Reshaping a nanobody against a UBC core domain

The target is a UBC core domain-containing protein from the leotiomyceta fungi, and the sequence here may be just one domain of it. The site combines helical surface with neighbouring loops, mixing hydrophobic and charged side chains.

Target sequence: MPPMPLHVTSFKPGSLDYTSLPQLPLPPWCTPQAQRALGREMDRMQKVQGDTPLSELGWYIDFTRMDNMCQWIVELHSFDRTLPLAADMERLGVQSIVCELRFGADYPMSPPLVRVIRPRFVPFLQGGGGNVTSGGAMCLELLTSTGWLPAYQIDAVLLQVRLAISATDRPARLDARNVHKDYGVAEAFDAYKRAAVTHGWKVPEDMQKRMTF

Starting nanobody (VHH): QVQLVESGGGLVQAGGSLRLSCAVSGRTFRESAIGWFRQAPGKEREFVATISRTGGIILYADSVKGRFTISRDTAKNMVFLQMNSLKIEDTALYYCAVLRRVSFTGPPSTDSVAYWGQGTQVTVSS

A model of the two together, with the target as the first chain:
Amino acid sequence: MPPMPLHVTSFKPGSLDYTSLPQLPLPPWCTPQAQRALGREMDRMQKVQGDTPLSELGWYIDFTRMDNMCQWIVELHSFDRTLPLAADMERLGVQSIVCELRFGADYPMSPPLVRVIRPRFVPFLQGGGGNVTSGGAMCLELLTSTGWLPAYQIDAVLLQVRLAISATDRPARLDARNVHKDYGVAEAFDAYKRAAVTHGWKVPEDMQKRMTF
Amino acid sequence: QVQLVESGGGLVQAGGSLRLSCAVSGRTFRESAIGWFRQAPGKEREFVATISRTGGIILYADSVKGRFTISRDTAKNMVFLQMNSLKIEDTALYYCAVLRRVSFTGPPSTDSVAYWGQGTQVTVSS
């Protein structure tokens, strides 16, 4: 395993306690067609992860723990140490931004819901940034019906999420008072919908079912 | 220390059924995807079936789809392979395996295995 570069935050793979995360059964909305498409992405990304230094990827999935093709747990990590986010992560002992992706019945024709589970970020109205909504959902045009393309590869989506979180014009900051508190999926969905309305983006029709497990 | 112990092999007539069992050490069972592989005389070891940690993702080799069923029992720390409609070409030494890498669409290679069991012989007669 190559040494971690000193210019990015530290990350140790395999330290996440999966028992502390939502464990969802395979939901009825996740069709066999969606599952096959997702399986192809998982196989491809597992190879990419095996062939690439983690600090260059900036995302990590423990594929051996995957039990639900339509619910992915992803750790975003190895952030540039010049970012205010990176200083917050080191100060608060946070090695990764733990994200959940929930895929719907229409995948690959529909985008995933992408949300942060932990840590909590400072909300936009309190001076935060990083394109993380007050409920933890990532609201990016590519994650809506307006901007989604079926050909998008999921690791490319994760890199776009990383870039959004790493934005320098409105830097992301971690909410130190609430860093240990998880975002819930209901607050994420509500924030996602509000952000989509604000931007005039269309919410995928299969999004509502992803809240009910 | 990881331990996998297969049982349930034997002689069976073509068209018959057999159930293989694999006892897996407790922590390894709860943390791992488990597979069955088989090796016929003179052939390479080949994938039969895999099951994810809680059973949410299951794959079968095309040659056994519809005839074999993999399952797991958390209370007993056991993985099972129910083999129905057995054919002479199913004759092989069957191995339980803990996977270091999983495949979500196609057959995993033997390079994907972290730990092998000792194997249990299945012989199908005409």

All structures and outcomes here are computed, and none has been checked by experiment. Residues are numbered sequentially along each chain, not by an antibody scheme.

In the starting model, the binder's CDR2 gathers around target Asp67, while CDR3 lies against the helix bearing target Gly39 through Gln46 and reaches across to Phe63, Thr64, Met66 and Met69.

The first variant is F104M, in CDR3. Binder Phe104 rests among target Gly39, Met42, Asp43, Phe63, Met66 and Met69, with a backbone hydrogen bond to Asp43. Swapped into the starting design, methionine severely impairs predicted binding. The model cannot place this variant reliably, which suggests that a flexible chain is a poor substitute for the flat ring.

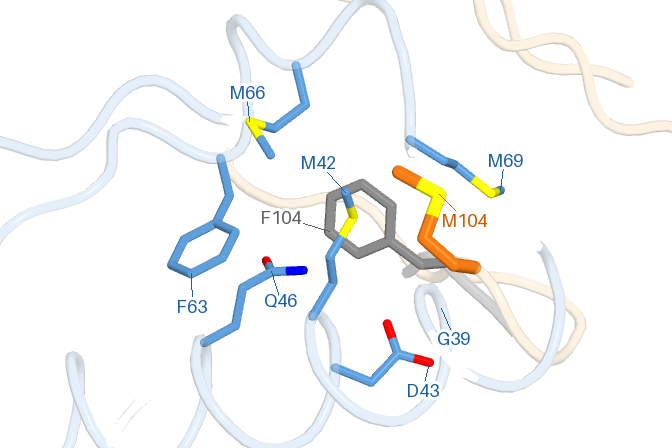
F104M beside target Met42, Phe63, Met66 and Met69, with the old side chain gray, the new one orange and target residues blue. These views use one predicted model apiece and draw its polar contacts as dashes; the description keeps to bonds found in a majority of the models.

Consider V102I+F104H, which changes the same ring along with binder Val102, a residue that touches target Phe63 and Thor-side neighbour Thr64 and makes a backbone hydrogen bond to Gln46. Relative to the running best, predicted affinity is sharply lowered. Again no dependable pose emerges. Histidine may be too polar for the methionine-rich patch, though the two swaps cannot be separated.

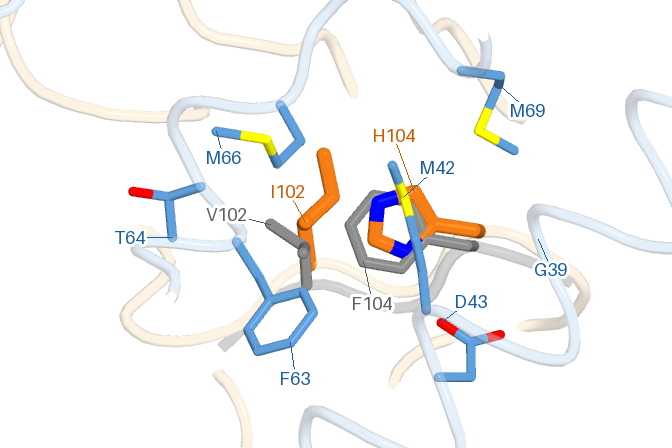
V102I+F104H with target Met42, Phe63, Thr64 and Met66.

S32T alters a CDR1 serine that has no steady contact with the target. The swap seems to help predicted binding, and it enters the running best. Binder Thr32 now hydrogen-bonds to target Thr64, and binder Ala33 gains a backbone-to-backbone bond with that residue. The branched side chain may steady this version of the loop.

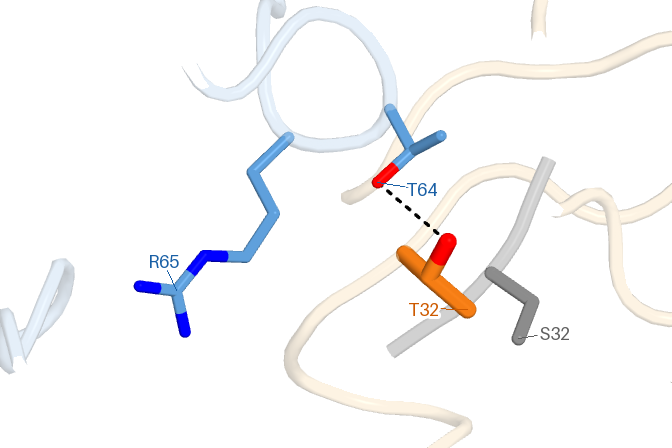
S32T with target Thr64 and Arg65.

G55K replaces a CDR2 glycine whose backbone hydrogen-bonds to target Asp67. Modelled engagement of the target wanes greatly. The bond is gone and the lysine only grazes Asp67. Despite the complementary charge, this turn probably needs the backbone freedom of glycine.

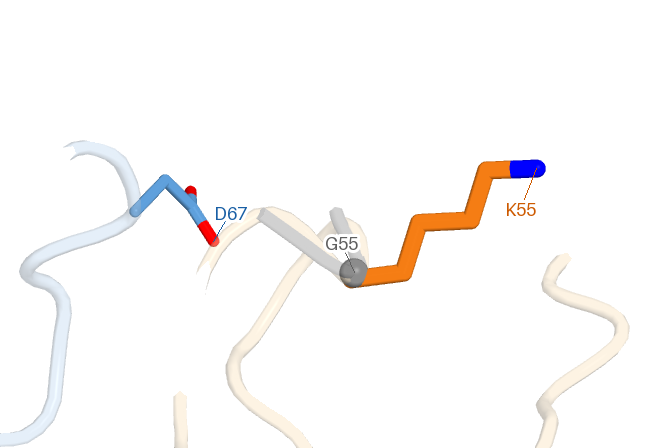
G55K with target Asp67.

E31Y+G55Y changes that glycine together with binder Glu31, which forms a salt bridge with target Arg65. In the running best, the pair badly impairs predicted binding. No trustworthy pose remains. Losing the glycine could be enough, though removing the acid may add to the cost.

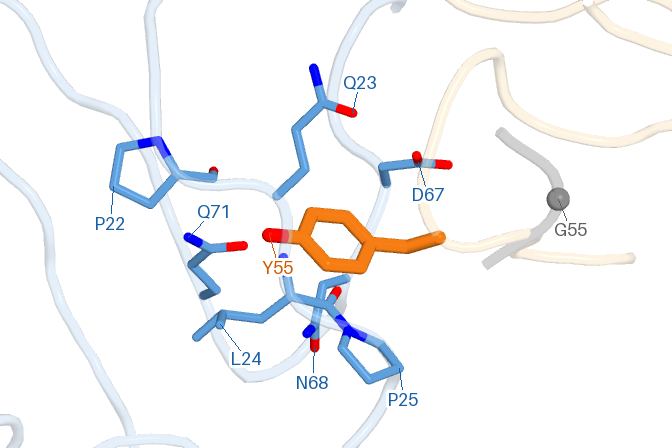
G55Y, with the variant laid onto the earlier design's pose, near target Gln23, Asp67 and Asn68.

Take F104W, which enlarges the binder ring lying between the target helix and Phe63, Met66 and Met69. Predicted affinity is lowered. Tryptophan keeps target Met42, Met69 and the backbone bond to Asp43, but no longer sits against Gly39, Asp43, Phe63 or Met66. It does less harm than methionine, so the patch appears to prefer an aromatic ring, ideally of phenylalanine's size.

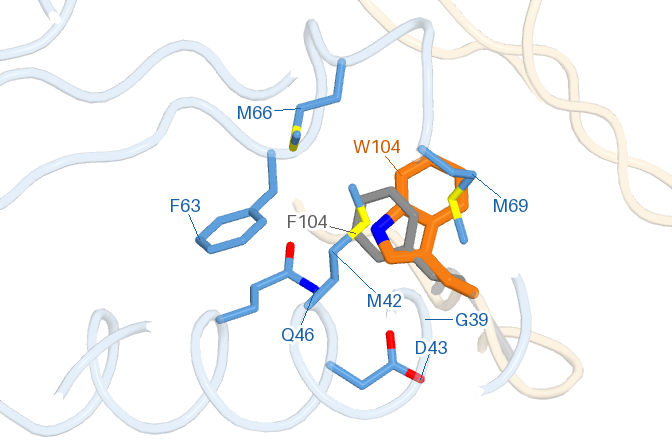
F104W with target Gly39, Met42, Phe63, Met66 and Met69.

R101T shortens a CDR3 arginine that leans on target Gln46. This seems not to matter for predicted binding, and the running best keeps arginine. Threonine only brushes target Gln46 and Thr64, so the original contact and charge probably contribute little.

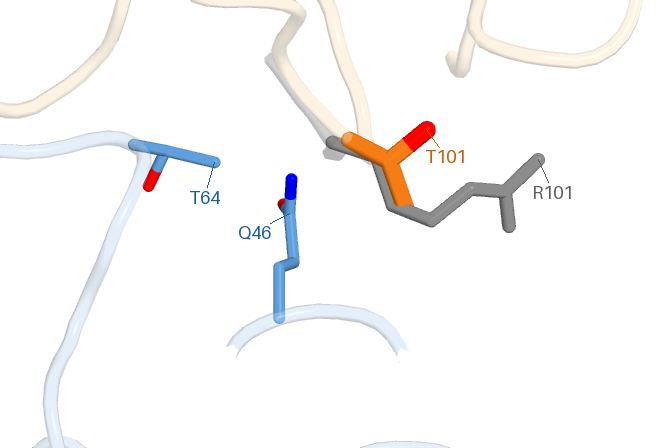
R101T with target Gln46 and Thr64.

V102W puts a large ring in place of the binder valine beside target Phe63 and Thr64. Computed engagement falls steeply. The backbone bond to target Gln46 survives, but both packing contacts disappear, as do the bond from binder Ala33 to Thr64 and the contact of binder Ile57 with Asn68. The bulk likely pushes neighbouring loops out of register.

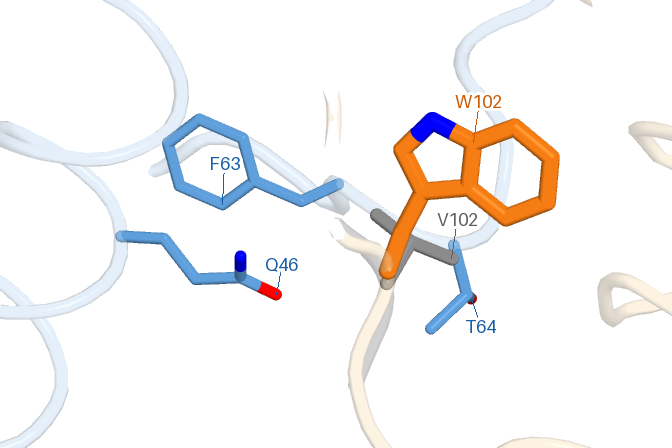
V102W with target Gln46, Phe63 and Thr64.

A33F enlarges the CDR1 alanine whose backbone pairs with that of target Thr64. Swapped into the running best, it boosts predicted binding and is carried forward. Binder Phe33 trades the hydrogen bond for packing against target Thr64 and Met66, and binder Ile57 also reaches Met66. The added nonpolar contact apparently outweighs both that bond and one lost between the backbone of binder Arg53 and target Asp67.

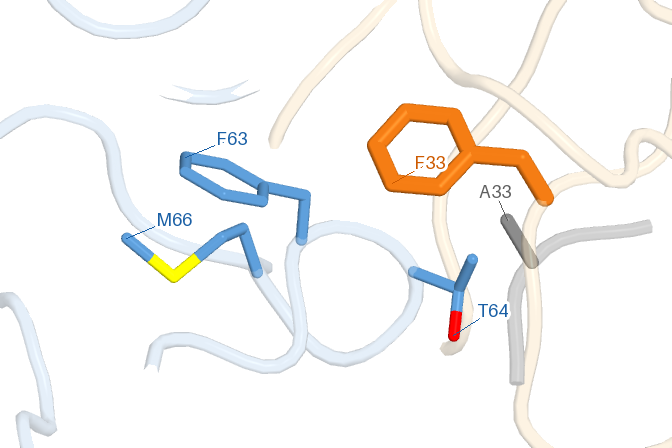
A33F with target Phe63, Thr64 and Met66.

Now consider T32L. With Phe33 beside it, binder Thr32 only skims target Thr64. Relative to the running best, expected affinity is lowered. Leucine makes the same glancing touch, so the contacts do not explain the drop.

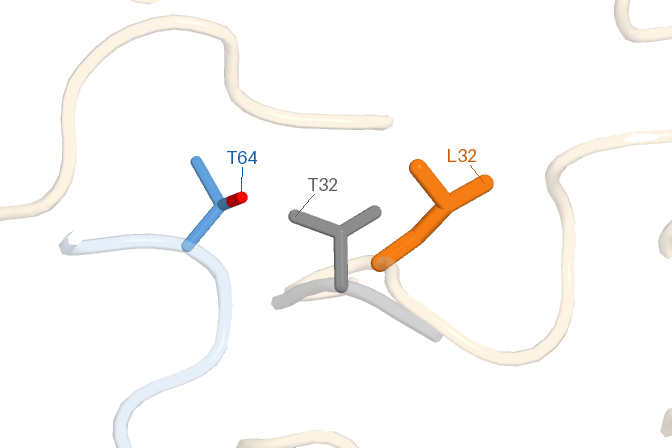
T32L with target Thr64.

S52M replaces a CDR2 serine that nestles against target Asp67 and hydrogen-bonds to it. The swap seems to hurt predicted binding severely. The model finds no convincing placement, plausibly because methionine lacks the hydroxyl and needs more room than this polar cluster offers.

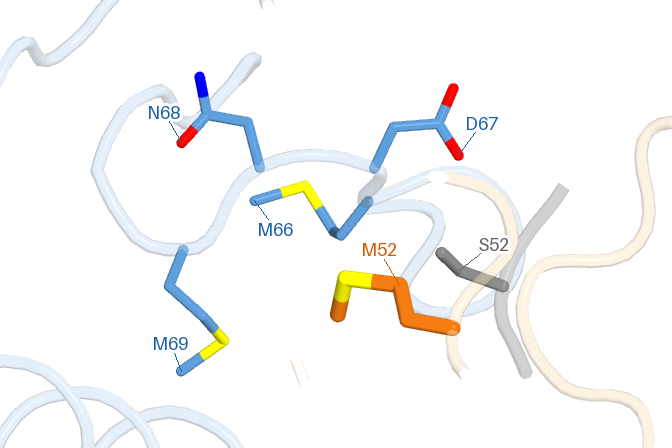
S52M with target Met66, Asp67, Asn68 and Met69.

T32L+F33Q alters both the binder threonine at the edge of target Thr64 and the ring covering Thr64 and Met66. Modelled engagement wanes sharply. Neither new residue holds a steady contact, and CDR2 loses interactions with target Asp67 and Gln23. Since T32L alone costs less, exchanging the ring for a polar amide probably adds to the damage.

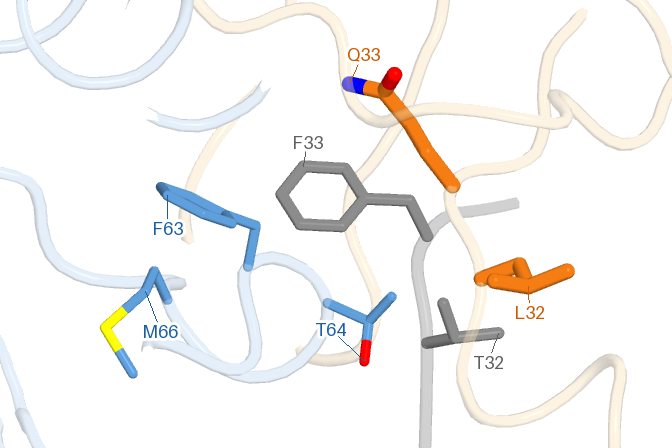
T32L+F33Q with target Phe63, Thr64 and Met66.

I57L moves the branch point of a CDR2 side chain lying across target Met66, Asp67 and Met69. Placed in the running best, it impairs predicted binding. Leucine touches the same residues, while binder Gly56 loses its backbone bond to Asp67 and binder Arg53 gains contacts with Arg65 and Asp67. Isoleucine's shape may hold the loop in a more favorable arrangement.

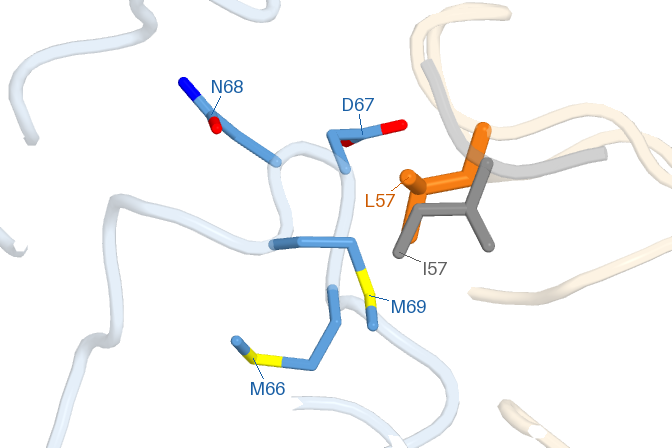
I57L with target Met66, Asp67 and Met69.

Take T32S, which restores the original serine where binder Thr32 lightly meets target Thr64. Predicted affinity is neither raised nor lowered appreciably, and threonine stays. Serine makes a similarly faint contact, suggesting that threonine's earlier advantage fades once Phe33 is present.

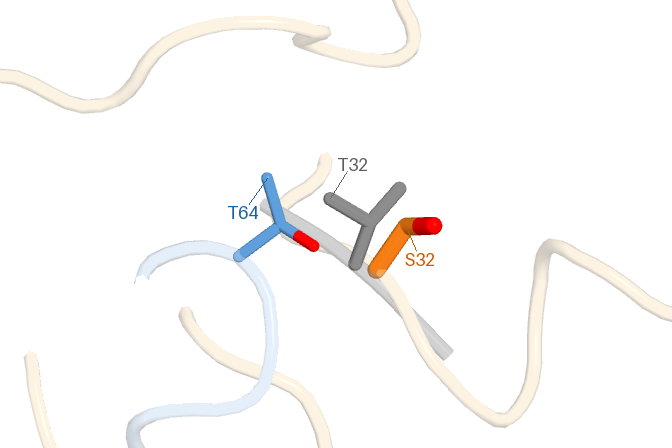
T32S with target Thr64.

I57L+V102L changes the binder isoleucine over target Met66, Asp67 and Met69, and the valine that touches Thr64 and bonds through its backbone to Gln46. The pair seems to hurt predicted binding greatly. Both leucines keep those contacts, and Leu102 even adds target Phe63, although binder Arg53 loses its hydrogen bond to Gln23. The contacts hardly explain so large a fall, but the milder result for I57L alone implicates the longer side chain at 102.

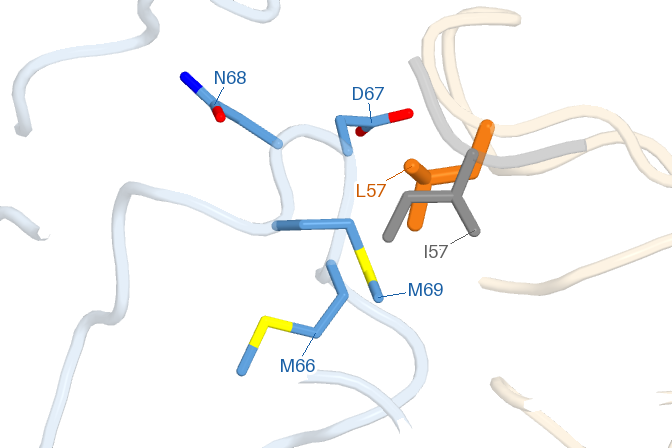
The I57L swap of this pair with target Met66, Asp67, Asn68 and Met69.

E31D+F33Y shortens the binder acid paired with target Arg65 and adds a hydroxyl to the ring on Thr64 and Met66. Computed engagement wanes. Binder Asp31 retains the salt bridge, while Tyr33 stays on Thr64 but hydrogen-bonds to the backbone of Met66 instead of packing against it. Binder Gly56 also loses its bond to Asp67. The polar contact may be a poor trade, but neither swap is tested alone.

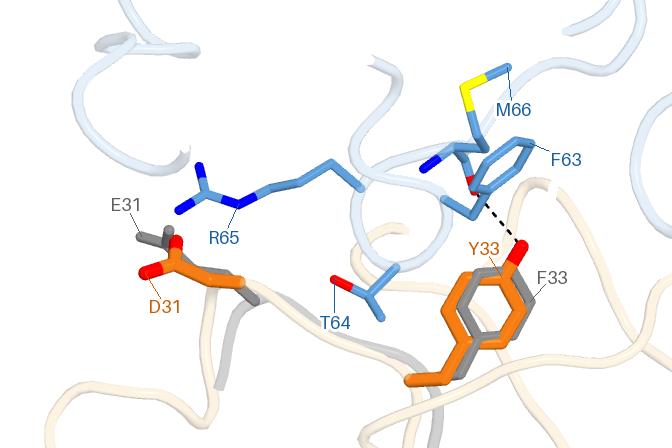
E31D+F33Y with target Thr64, Arg65 and Met66.

T28I+T105Y changes binder Thr28, which has no steady target contact, and Thr105, which touches target Gly39 and Arg40 and hydrogen-bonds to Asp43 through both side chain and backbone. Swapped into the running best, the pair boosts predicted binding and is kept. Tyr105 gives up the side-chain bond, keeps the other contacts and extends to target Arg36, while Ile28 stays off the interface. Elsewhere, binder Arg53 gains contacts with Arg65 and Asp67 and releases Gln23. An aromatic face against the arginines is a plausible source of the gain, though T28I may contribute indirectly.

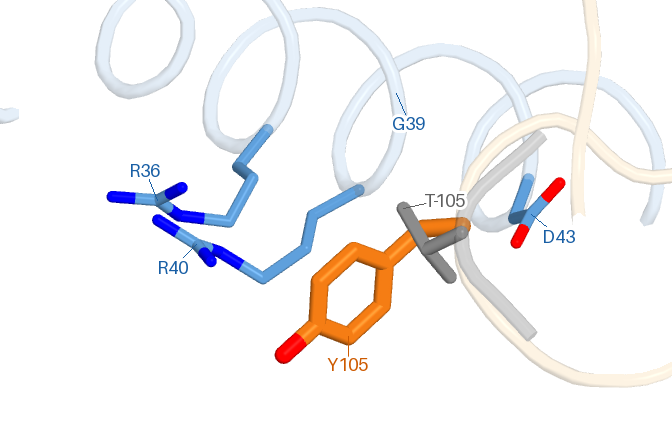
T105Y with target Arg36, Gly39, Arg40 and Asp43.

The best design overall carries T28I+S32T+A33F+T105Y. It is predicted to bind far better than the start, with a confidently modelled interface.

Final sequence: QVQLVESGGGLVQAGGSLRLSCAVSGRIFRETFIGWFRQAPGKEREFVATISRTGGIILYADSVKGRFTISRDTAKNMVFLQMNSLKIEDTALYYCAVLRRVSFYGPPSTDSVAYWGQGTQVTVSS

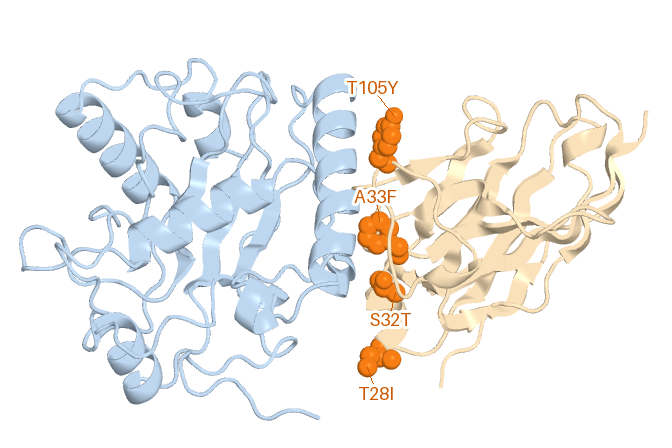
The whole final complex, with the target pale blue, the binder pale orange and side chains that differ from the start as orange spheres.

The predictions favor a binder that covers the target's hydrophobic patch while cradling Asp67. On the binder, that means phenylalanine at 104 against target Met42, Phe63, Met66 and Met69, a compact valine at 102, and phenylalanine at 33 over target Thr64. Around Asp67, the favored CDR2 keeps a small hydroxyl at 52, glycine at 55 and isoleucine at 57, with Arg53 and Thr54 supplying further polar bonds. Tyrosine at 105, beside target Arg36 and Arg40, is favored at least in company with Ile28.

Binder position 101 tolerates threonine, and 32 accepts serine or threonine once Phe33 is present. The models disfavor extra bulk at 52, 55 and 102, leucine at 32 or 57, and every replacement tried for Phe104. More polar residues at 33 also fare poorly, though they are seen only in paired swaps.